# Designing a minibinder against MSS4

An exposed strand edge offers backbone hydrogen bonds to a partner, but the side chains around it must be accommodated too. Here they are a mixture of oily, polar and charged groups, and a binder has to displace water from them without paying more than it recovers. The site belongs to the guanine nucleotide exchange factor MSS4 homolog from Ditrysia, and its partner is a 74-residue minibinder.

Target sequence: MAEMENDVSPIETEQREYVEDGKNKLVVQCKFCGSKILDKKSSNYIAQEKDLPLMQQASNNDREVQNETIKEFYHVENMYTFENIGFTHTVDNHKYLSCADCDAGPVGYHDTNTRHSYVAISRIVHSK

Starting binder: PPHILDVILDLGFPNYRAKLNKLKDGRYRWTLIYKNNGGREEIVTMEFDLATLSESIPMRFAEAVRRAKARRHQ

In silico complex, binder last:
């Protein structure tokens, strides 16, 4: 009897306090040191899935396969949009993003073919 | 500009890191951090204004990165 009407996820709840007109409404900062990564309205919200290593595994010697599936990103088409960002080691056709100031990461990834960057929303904090 | 991106990010040392910072005066800083053949970290920085772009700036960074890569062959 249960129809899937209750699975109509309210698109309204995905328009949270941090997204407006498809862009980051608030400043994006490193969750560890507060370094400003993106200014308001500088990037585009996108729902997509990507597996990223757990943040405490940004070491370059780990063979750990522990990943987390991230489902929401801020899409940055031009890297000079960033206020502060780091690019670390390459895996196939992408690089991981990190905080330029404290090296915490990965906070997202950079596609080396398109040169677009994607910041994982669950791995940053929004404006104070 | 696409040219500096192609040089800095596409050269892809296994152990290099790159950092991009926007400075308070509106200029930018690139920092490359890599290990040379002796196992020591080298740090190369360049500050620039996007308006004065672009092709001469990539040359300096590209040369620094190429020298680091080429030291494996010395």
């Amino acid at each position: 009897m249960a129809e899937m009407e209750n699975d109509v996820s309210p698109i309204e709840t995905e328009q949270r306090e941090y997204v407006e007109d498809g862009k980051n409404k608030l400043v994006v900062q490193c969750k560890f040191c507060g370094s400003k990564i993106l200014d308001k309205k500088s990037s585009n919200y996108i729902a997509q899935e990507k597996d990223l290593p757990l943040m405490q595994q940004a070491s370059n010697n780990d063979r750990e396969v522990q990943n987390e599936t991230i489902k929401e990103f801020y899409h940055v088409e031009n890297m000079y949009t960033f206020e502060n960002i780091g690019f670390t080691h390459t895996v196939d056709n992408h690089k991981y993003l990190s905080c330029a100031d404290c090296d915490a990461g990965p906070v997202g990834y950079h596609d080396t073919n398109t040169r677009h960057s994607y910041v994982a929303i669950s791995r940053i904090v929004h404006s104070k | 500009p696409p040219h500096i991106l192609d040089v800095i990010l596409d050269l892809g040392f296994p152990n290099y890191r790159a950092k991009l910072n926007k400075l308070k005066d509106g200029r930018y800083r690139w920092t490359l951090i890599y290990k040379n053949n002796g196992g020591r970290e080298e740090i190369v920085t360049m500050e620039f204004d996007l308006a004065t772009l672009s092709e001469s700036i990539p040359m300096r960074f590209a040369e620094a990165v190429r020298r680091a890569k080429a030291r494996r062959h010395q």

Every structure and every verdict on binding below was computed, not measured. Each round made swaps in the running best, which was replaced only when a variant outranked it. Swaps always refer to the binder, and residues numbered above 74 always belong to the target.

## Round 1: P1S + P2V + N15M

Predicted binding was about the same with P1S + P2V + N15M. Binder Met15 reached the target's His89, which Asn15 had not, and Ser1 grazed Arg115, while position 2 stayed out of contact. These additions brought no net advantage, so the start remained the running best.

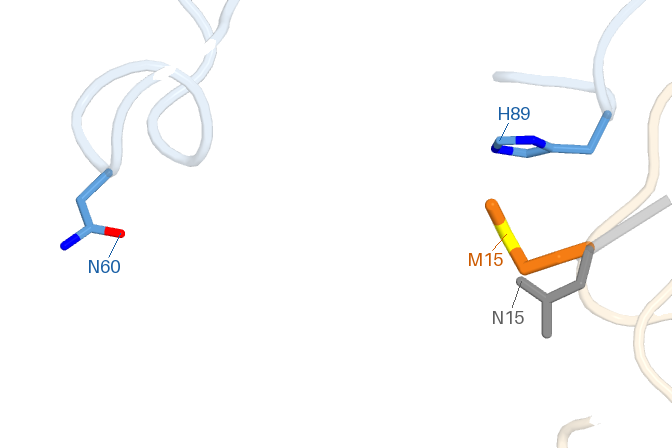
N15M beside target Asn60 and His89, with the old side chain in gray, the new one in orange and target residues in blue. The close-ups each come from a single predicted structure, whose polar contacts are dashed; the description keeps to bonds found in a majority of the models.

## Round 2: D10Y + L20Y + N21M

With D10Y + L20Y + N21M, the modelled interface deteriorated. Unlike Leu20, Tyr20 missed target Met79 and hydrogen-bonded to the backbone of Tyr80 and Phe82, while binder Tyr28 and Trp30 lost their bonds to Tyr80. Met21 traded a hydrogen bond with Asn84 for contact with Ala100, and position 10 never engaged. The larger ring may have disturbed its neighbours, but no swap was isolated.

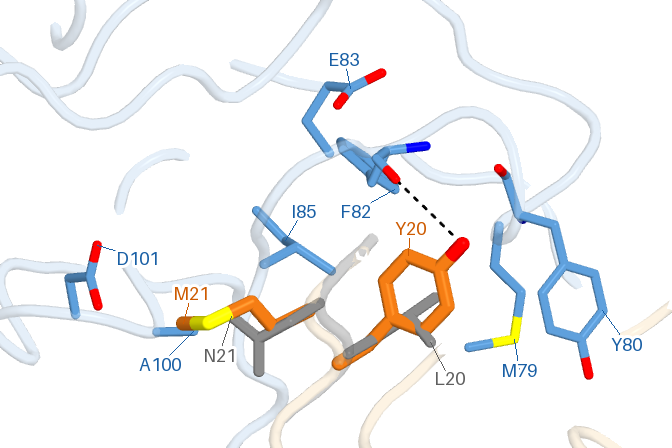
L20Y + N21M, with target Met79, Tyr80, Phe82, Ile85 and Ala100.

## Round 3: L5Q

L5Q left predicted binding essentially unchanged. Gln5 kept leucine's contact with target Met79 and added Tyr80, while binder Tyr16 lost its hydrogen bond to Lys95. Glutamine's methylene groups can apparently stand in for leucine in this arrangement.

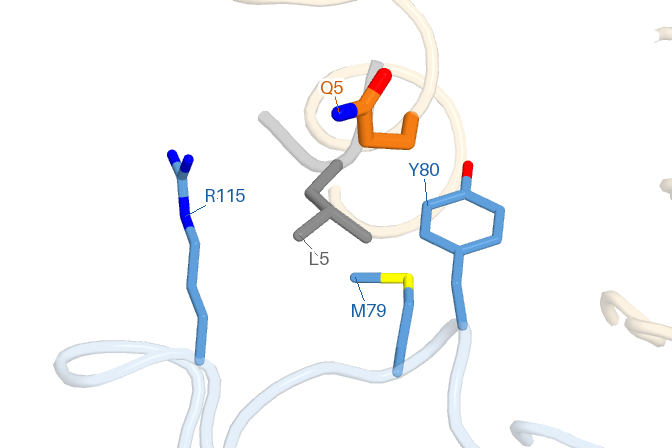
L5Q, with target Met79, Tyr80 and Arg115.

## Round 4: L5M

L5M was expected neither to help nor to hurt. The flexible methionine lay against target Phe87, His110 and Arg115 instead of Met79, and binder Trp30 lost its hydrogen bond to Tyr80. Gains and losses may have cancelled.

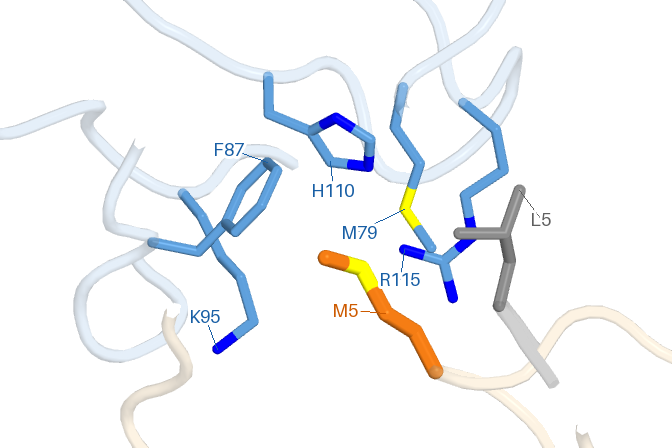
L5M, with target Met79, Phe87, His110 and Arg115.

## Round 5: L20I

The modelled interface held level after L20I. Isoleucine kept the backbone bond to target Ile85 and the contact with Met79, exchanging Tyr80 for packing against Ile85 and Phe87. Either aliphatic shape seems to suit this nonpolar patch.

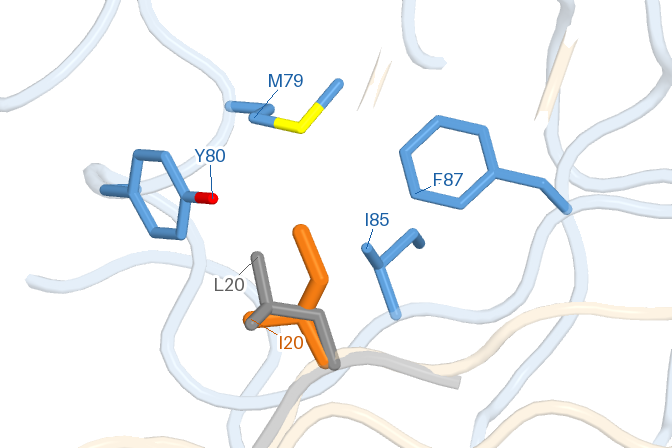
L20I, with target Met79, Tyr80, Ile85 and Phe87.

## Round 6: N15E + R17L + A18L

Predicted binding was stronger with N15E + R17L + A18L, which became the running best. Glu15 gained contact with target His89. Leu17 gave up arginine's salt bridge to Asp103 and covered Gly86 and Thr88, while Leu18 kept alanine's backbone bond to Phe87. Binder Ile4 now met Met79, and Leu5 left it to lie against Phe87, Lys95 and His110.

Covering the target strand may be worth more than a salt bridge that competes with water, although the credit belongs to the swaps as a group.

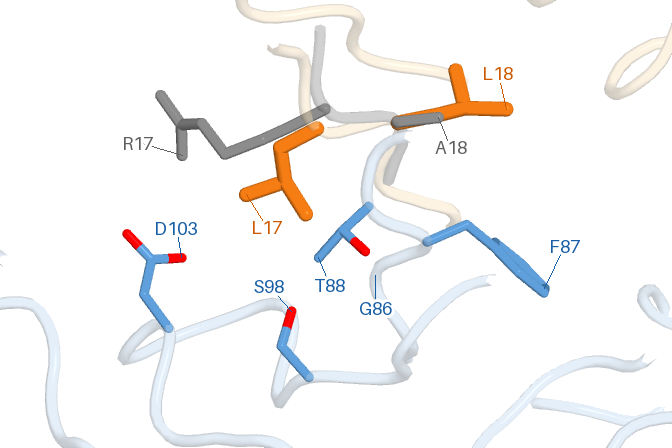
R17L + A18L, with target Gly86, Phe87, Thr88 and Asp103.

## Round 7: L5I + L18K + L50M

The modelled interface deteriorated sharply with L5I + L18K + L50M. Ile5 lost leucine's contacts with the target, whereas Met50 stayed against Tyr80. Lys18 retained the backbone bond to Phe87 but brought a positive charge near target Lys95. Both repulsion and lost helix packing are plausible causes.

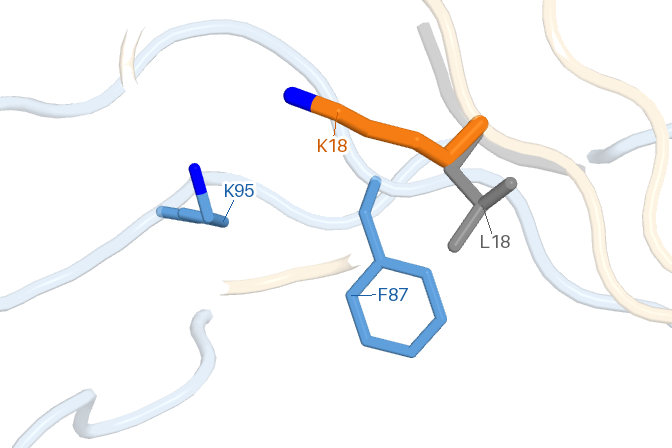
L18K, with target Phe87 and Lys95.

## Round 8: H3S

H3S was expected to hurt. Histidine and serine both rested against target Arg115, so the contacts do not explain the decline. Possibly a ring covers arginine's flat guanidinium group better than a small side chain can.

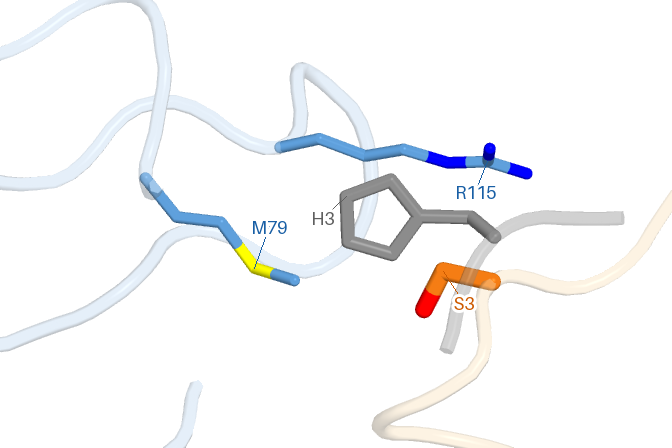
H3S, with target Met79 and Arg115.

## Round 9: L18R

Predicted binding was much weaker with L18R. The backbone bond to target Phe87 survived, but Arg18 sat close to Lys95, and binder His3, Ile4 and Leu5 lost contact with Arg115, Met79 and Phe87, respectively. Because this swap came alone, it supports the inference from round 7 that positive charge at position 18 is repelled.

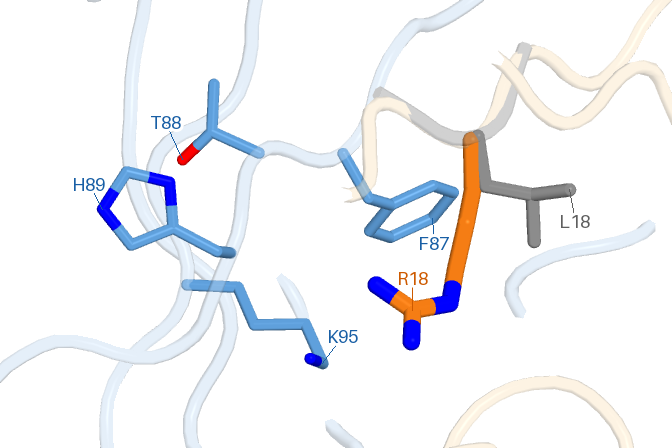
L18R, with target Phe87, Thr88, His89 and Lys95.

## Round 10: W30F

W30F made little difference to the modelled interface. Phenylalanine leaned on target Tyr80 as tryptophan had, suggesting that the smaller aromatic group was sufficient.

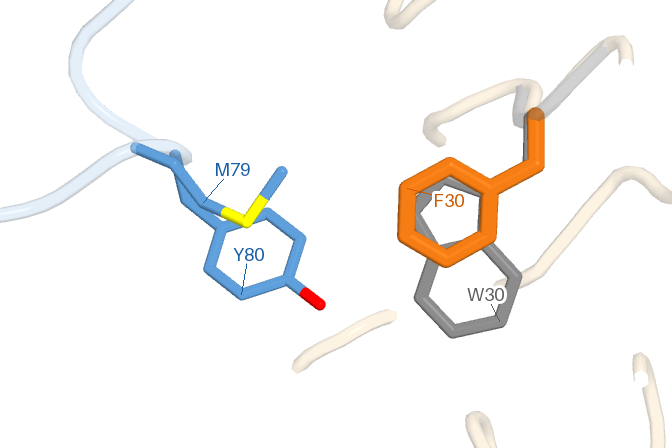
W30F, with target Met79 and Tyr80.

## Round 11: D6E + P14L + Y16V

D6E + P14L + Y16V was expected to hurt badly. The binder shifted on the target, and none of the new residues held a contact. Asp6's salt bridge to Arg115 disappeared, as did Pro14's light touch on His89. So did Tyr16's packing against Thr88 and His89, its backbone bond to His89 and its hydrogen bond to Lys95. Valine has neither tyrosine's reach nor its hydroxyl, but the other swaps may also have contributed.

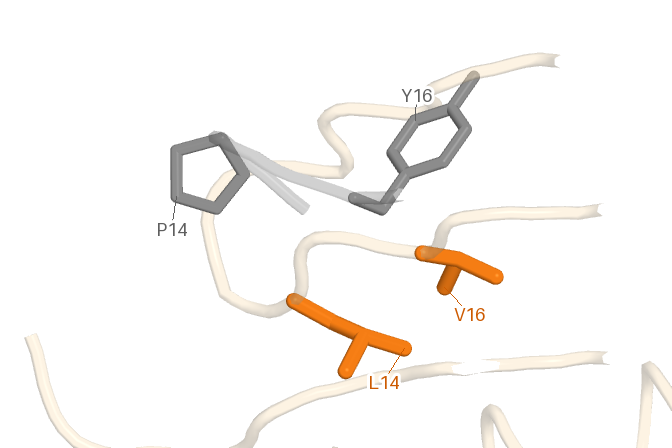
Y16V + P14L, with the old binder laid onto the new pose and no target residue near enough to draw.

## Round 12: I4L

I4L weakened predicted binding. Ile4 had rested on target Met79, whereas Leu4 found no lasting partner, and binder Leu53 lost contact with Tyr80. Since these side chains are isomers, the position of the branch probably mattered more than hydrophobicity.

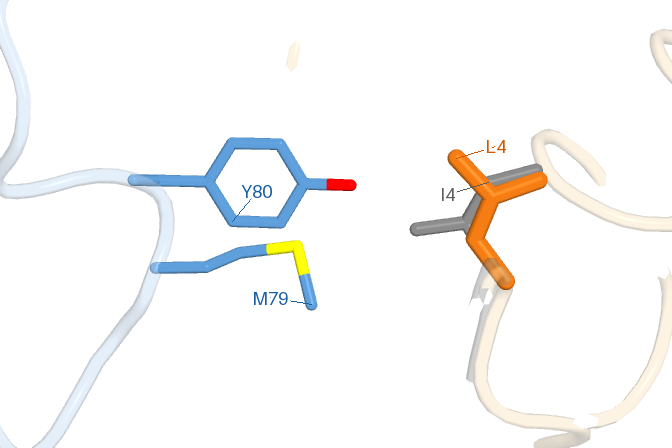
I4L, with target Met79 and Tyr80.

## Round 13: L5N

After L5N, the modelled interface deteriorated. Leucine had nestled against target Phe87, Lys95 and His110, but asparagine only brushed Met79 and Lys95. Binder Tyr16 also lost its hold on Thr88 and His89. Glutamine's tolerance in round 3 argues against polarity as the whole explanation. Asparagine may be too short, or the position may have grown more demanding after round 6.

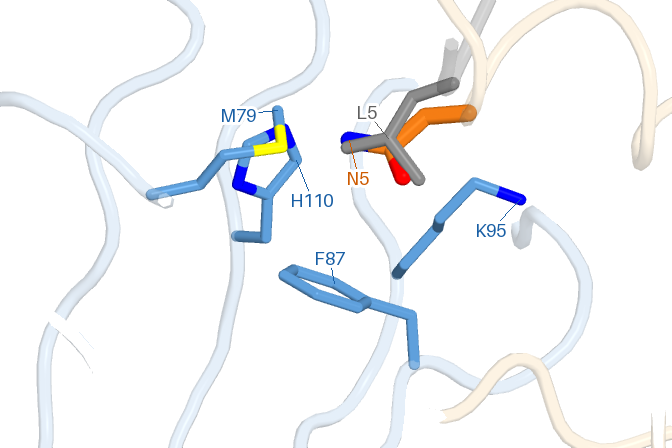
L5N, with target Met79, Phe87, Lys95 and His110.

## Round 14: Y34F

The modelled interface improved with Y34F, and the swap was carried forward. Neither ring made a lasting contact with the target. Elsewhere, binder Leu20 gained packing against Ile85, Trp30 exchanged packing for a hydrogen bond with Tyr80, and Leu53 left Tyr80. Removing the hydroxyl may have adjusted the binder's own fold, but the contacts give no direct explanation.

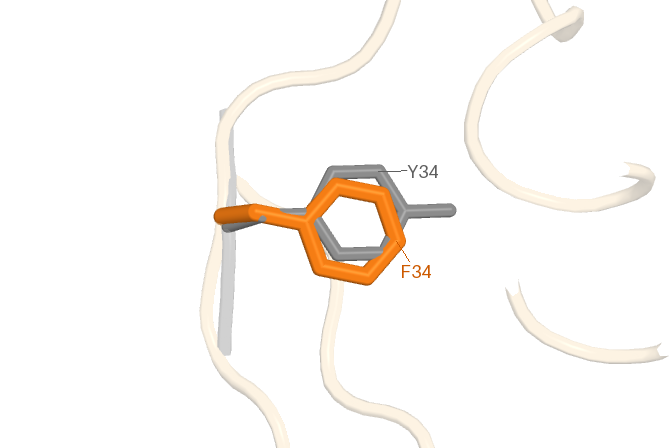
Y34F, with no target residue near enough to draw.

## Round 15: L18F

Predicted binding stayed about level with L18F. Phe18 kept the backbone bond to target Phe87 and added packing there, but binder Leu17 lost Phe87 and Thr88, and Leu20 lost its packing with Ile85. Tolerance of this large ring suggests that charge, more than bulk, was the trouble with lysine and arginine.

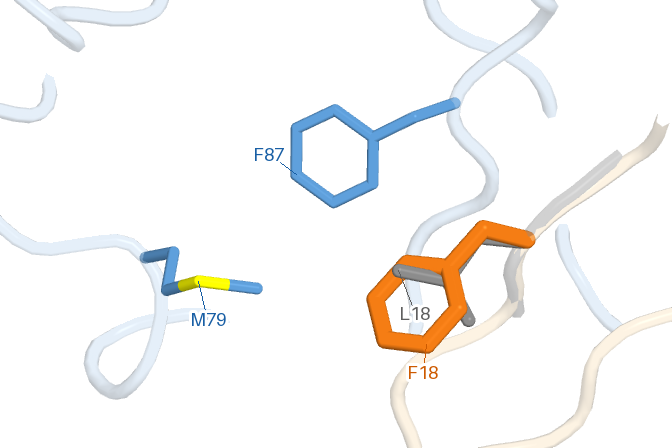
L18F, with target Met79 and Phe87.

## Round 16: D6Y + P14T + L17M

D6Y + P14T + L17M had no clear effect on predicted binding. Tyr6 replaced the salt bridge to target Arg115 with a hydrogen bond to His110 and packing against Thr112 and Arg115. Thr14 gained a backbone bond to Val91, while Met17 only skimmed the strand that Leu17 had covered. An even result can conceal opposing effects.

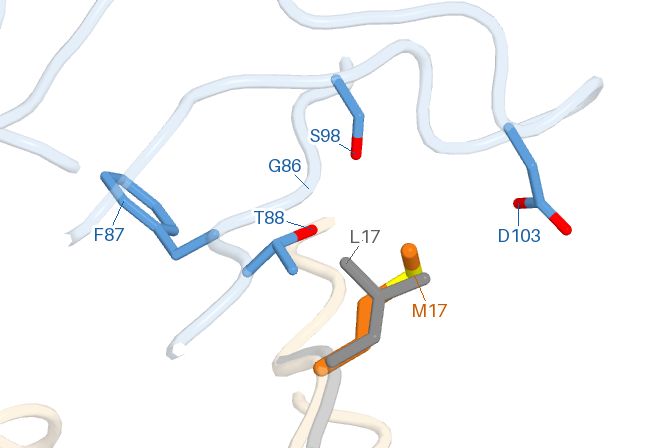
L17M, with target Gly86, Phe87, Thr88, Ser98 and Asp103.

## Round 17: H3Y

With H3Y, the modelled interface was comparable to that of the running best. Tyr3 kept histidine's contact with target Arg115, reached Met79 and hydrogen-bonded to His110, while binder Tyr16 lost Thr88. Set beside round 8, this fits a preference for a ring at position 3.

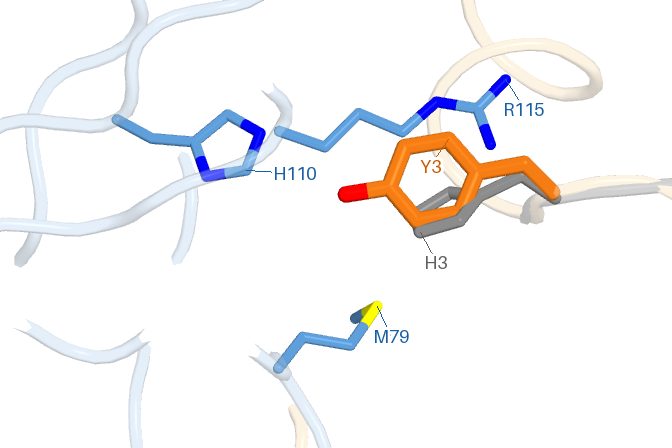
H3Y, with target Met79, His110 and Arg115.

## Round 18: I4K + P14A + N21D

Predicted binding was weaker after I4K + P14A + N21D. The binder changed pose, with Lys4 leaving target Met79 for backbone bonds to Glu83 and Ile85, contact with Ala100 and a salt bridge to Asp101. Ala14 and Asp21 lost their predecessors' light contacts, and binder His3 and Leu5 lost packing. The acidic target loops may have attracted Lys4 and repelled Asp21, though these effects were not separated.

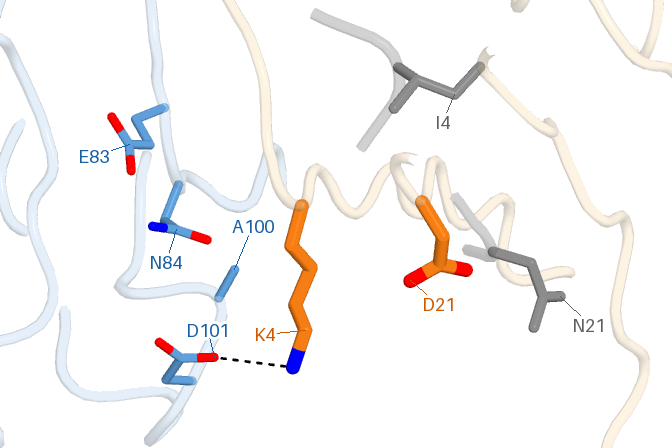
I4K + N21D, with the old binder laid onto the new pose beside target Glu83, Asn84, Ala100 and Asp101.

## Round 19: L9D

L9D was expected to help, and it joined the running best. Leucine had only grazed target Thr90, whereas aspartate hydrogen-bonded to it and formed a salt bridge with Lys95. Binder Tyr16 and Asn21 also gained hydrogen bonds, to His89 and Asn84. The lysine that seemed to repel positive side chains now had a complementary charge, a likely reason for the gain.

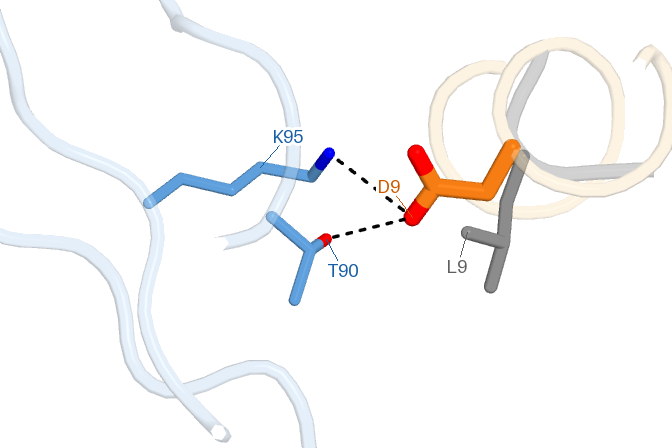
L9D, with target Thr90 and Lys95.

## What this target wants from a binder

The best design overall carried L9D + N15E + R17L + A18L + Y34F. Its predicted binding was far stronger than the start's, and its interface was modelled with confidence.

Final binder: PPHILDVIDDLGFPEYLLKLNKLKDGRYRWTLIFKNNGGREEIVTMEFDLATLSESIPMRFAEAVRRAKARRHQ

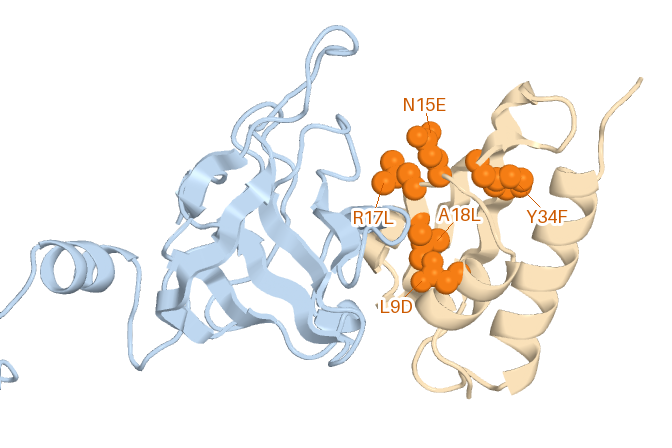
The final complex, with the target in pale blue, the binder in pale orange and side chains that differ from the start as orange spheres.

The predictions favor backbone pairing from binder positions 16, 18, 20 and 22 to target His89, Phe87, Ile85 and Glu83. Along this stretch they support tyrosine at 16, a nonpolar residue at 17, leucine or phenylalanine at 18, and leucine or isoleucine at 20. Binder Lys19 and Asn21 supply polar partners for Asp103 and Asn84, while Tyr28, an aromatic residue at 30, Phe48 and Leu50 surround target Tyr80.

In and near the binder's helix, the models prefer a ring at 3 against Arg115, isoleucine at 4 against Met79, leucine at 5 against Phe87, and aspartate at 9 beside Thr90 and Lys95. Asp6 pairs with Arg115, although that bridge was dispensable in one combination.

The predictions argue most clearly against positive charge at 18, and also against serine at 3, leucine at 4 and asparagine at 5. Valine at 16, tyrosine at 20 and lysine at 4 are suspect, but each was tested only alongside other swaps.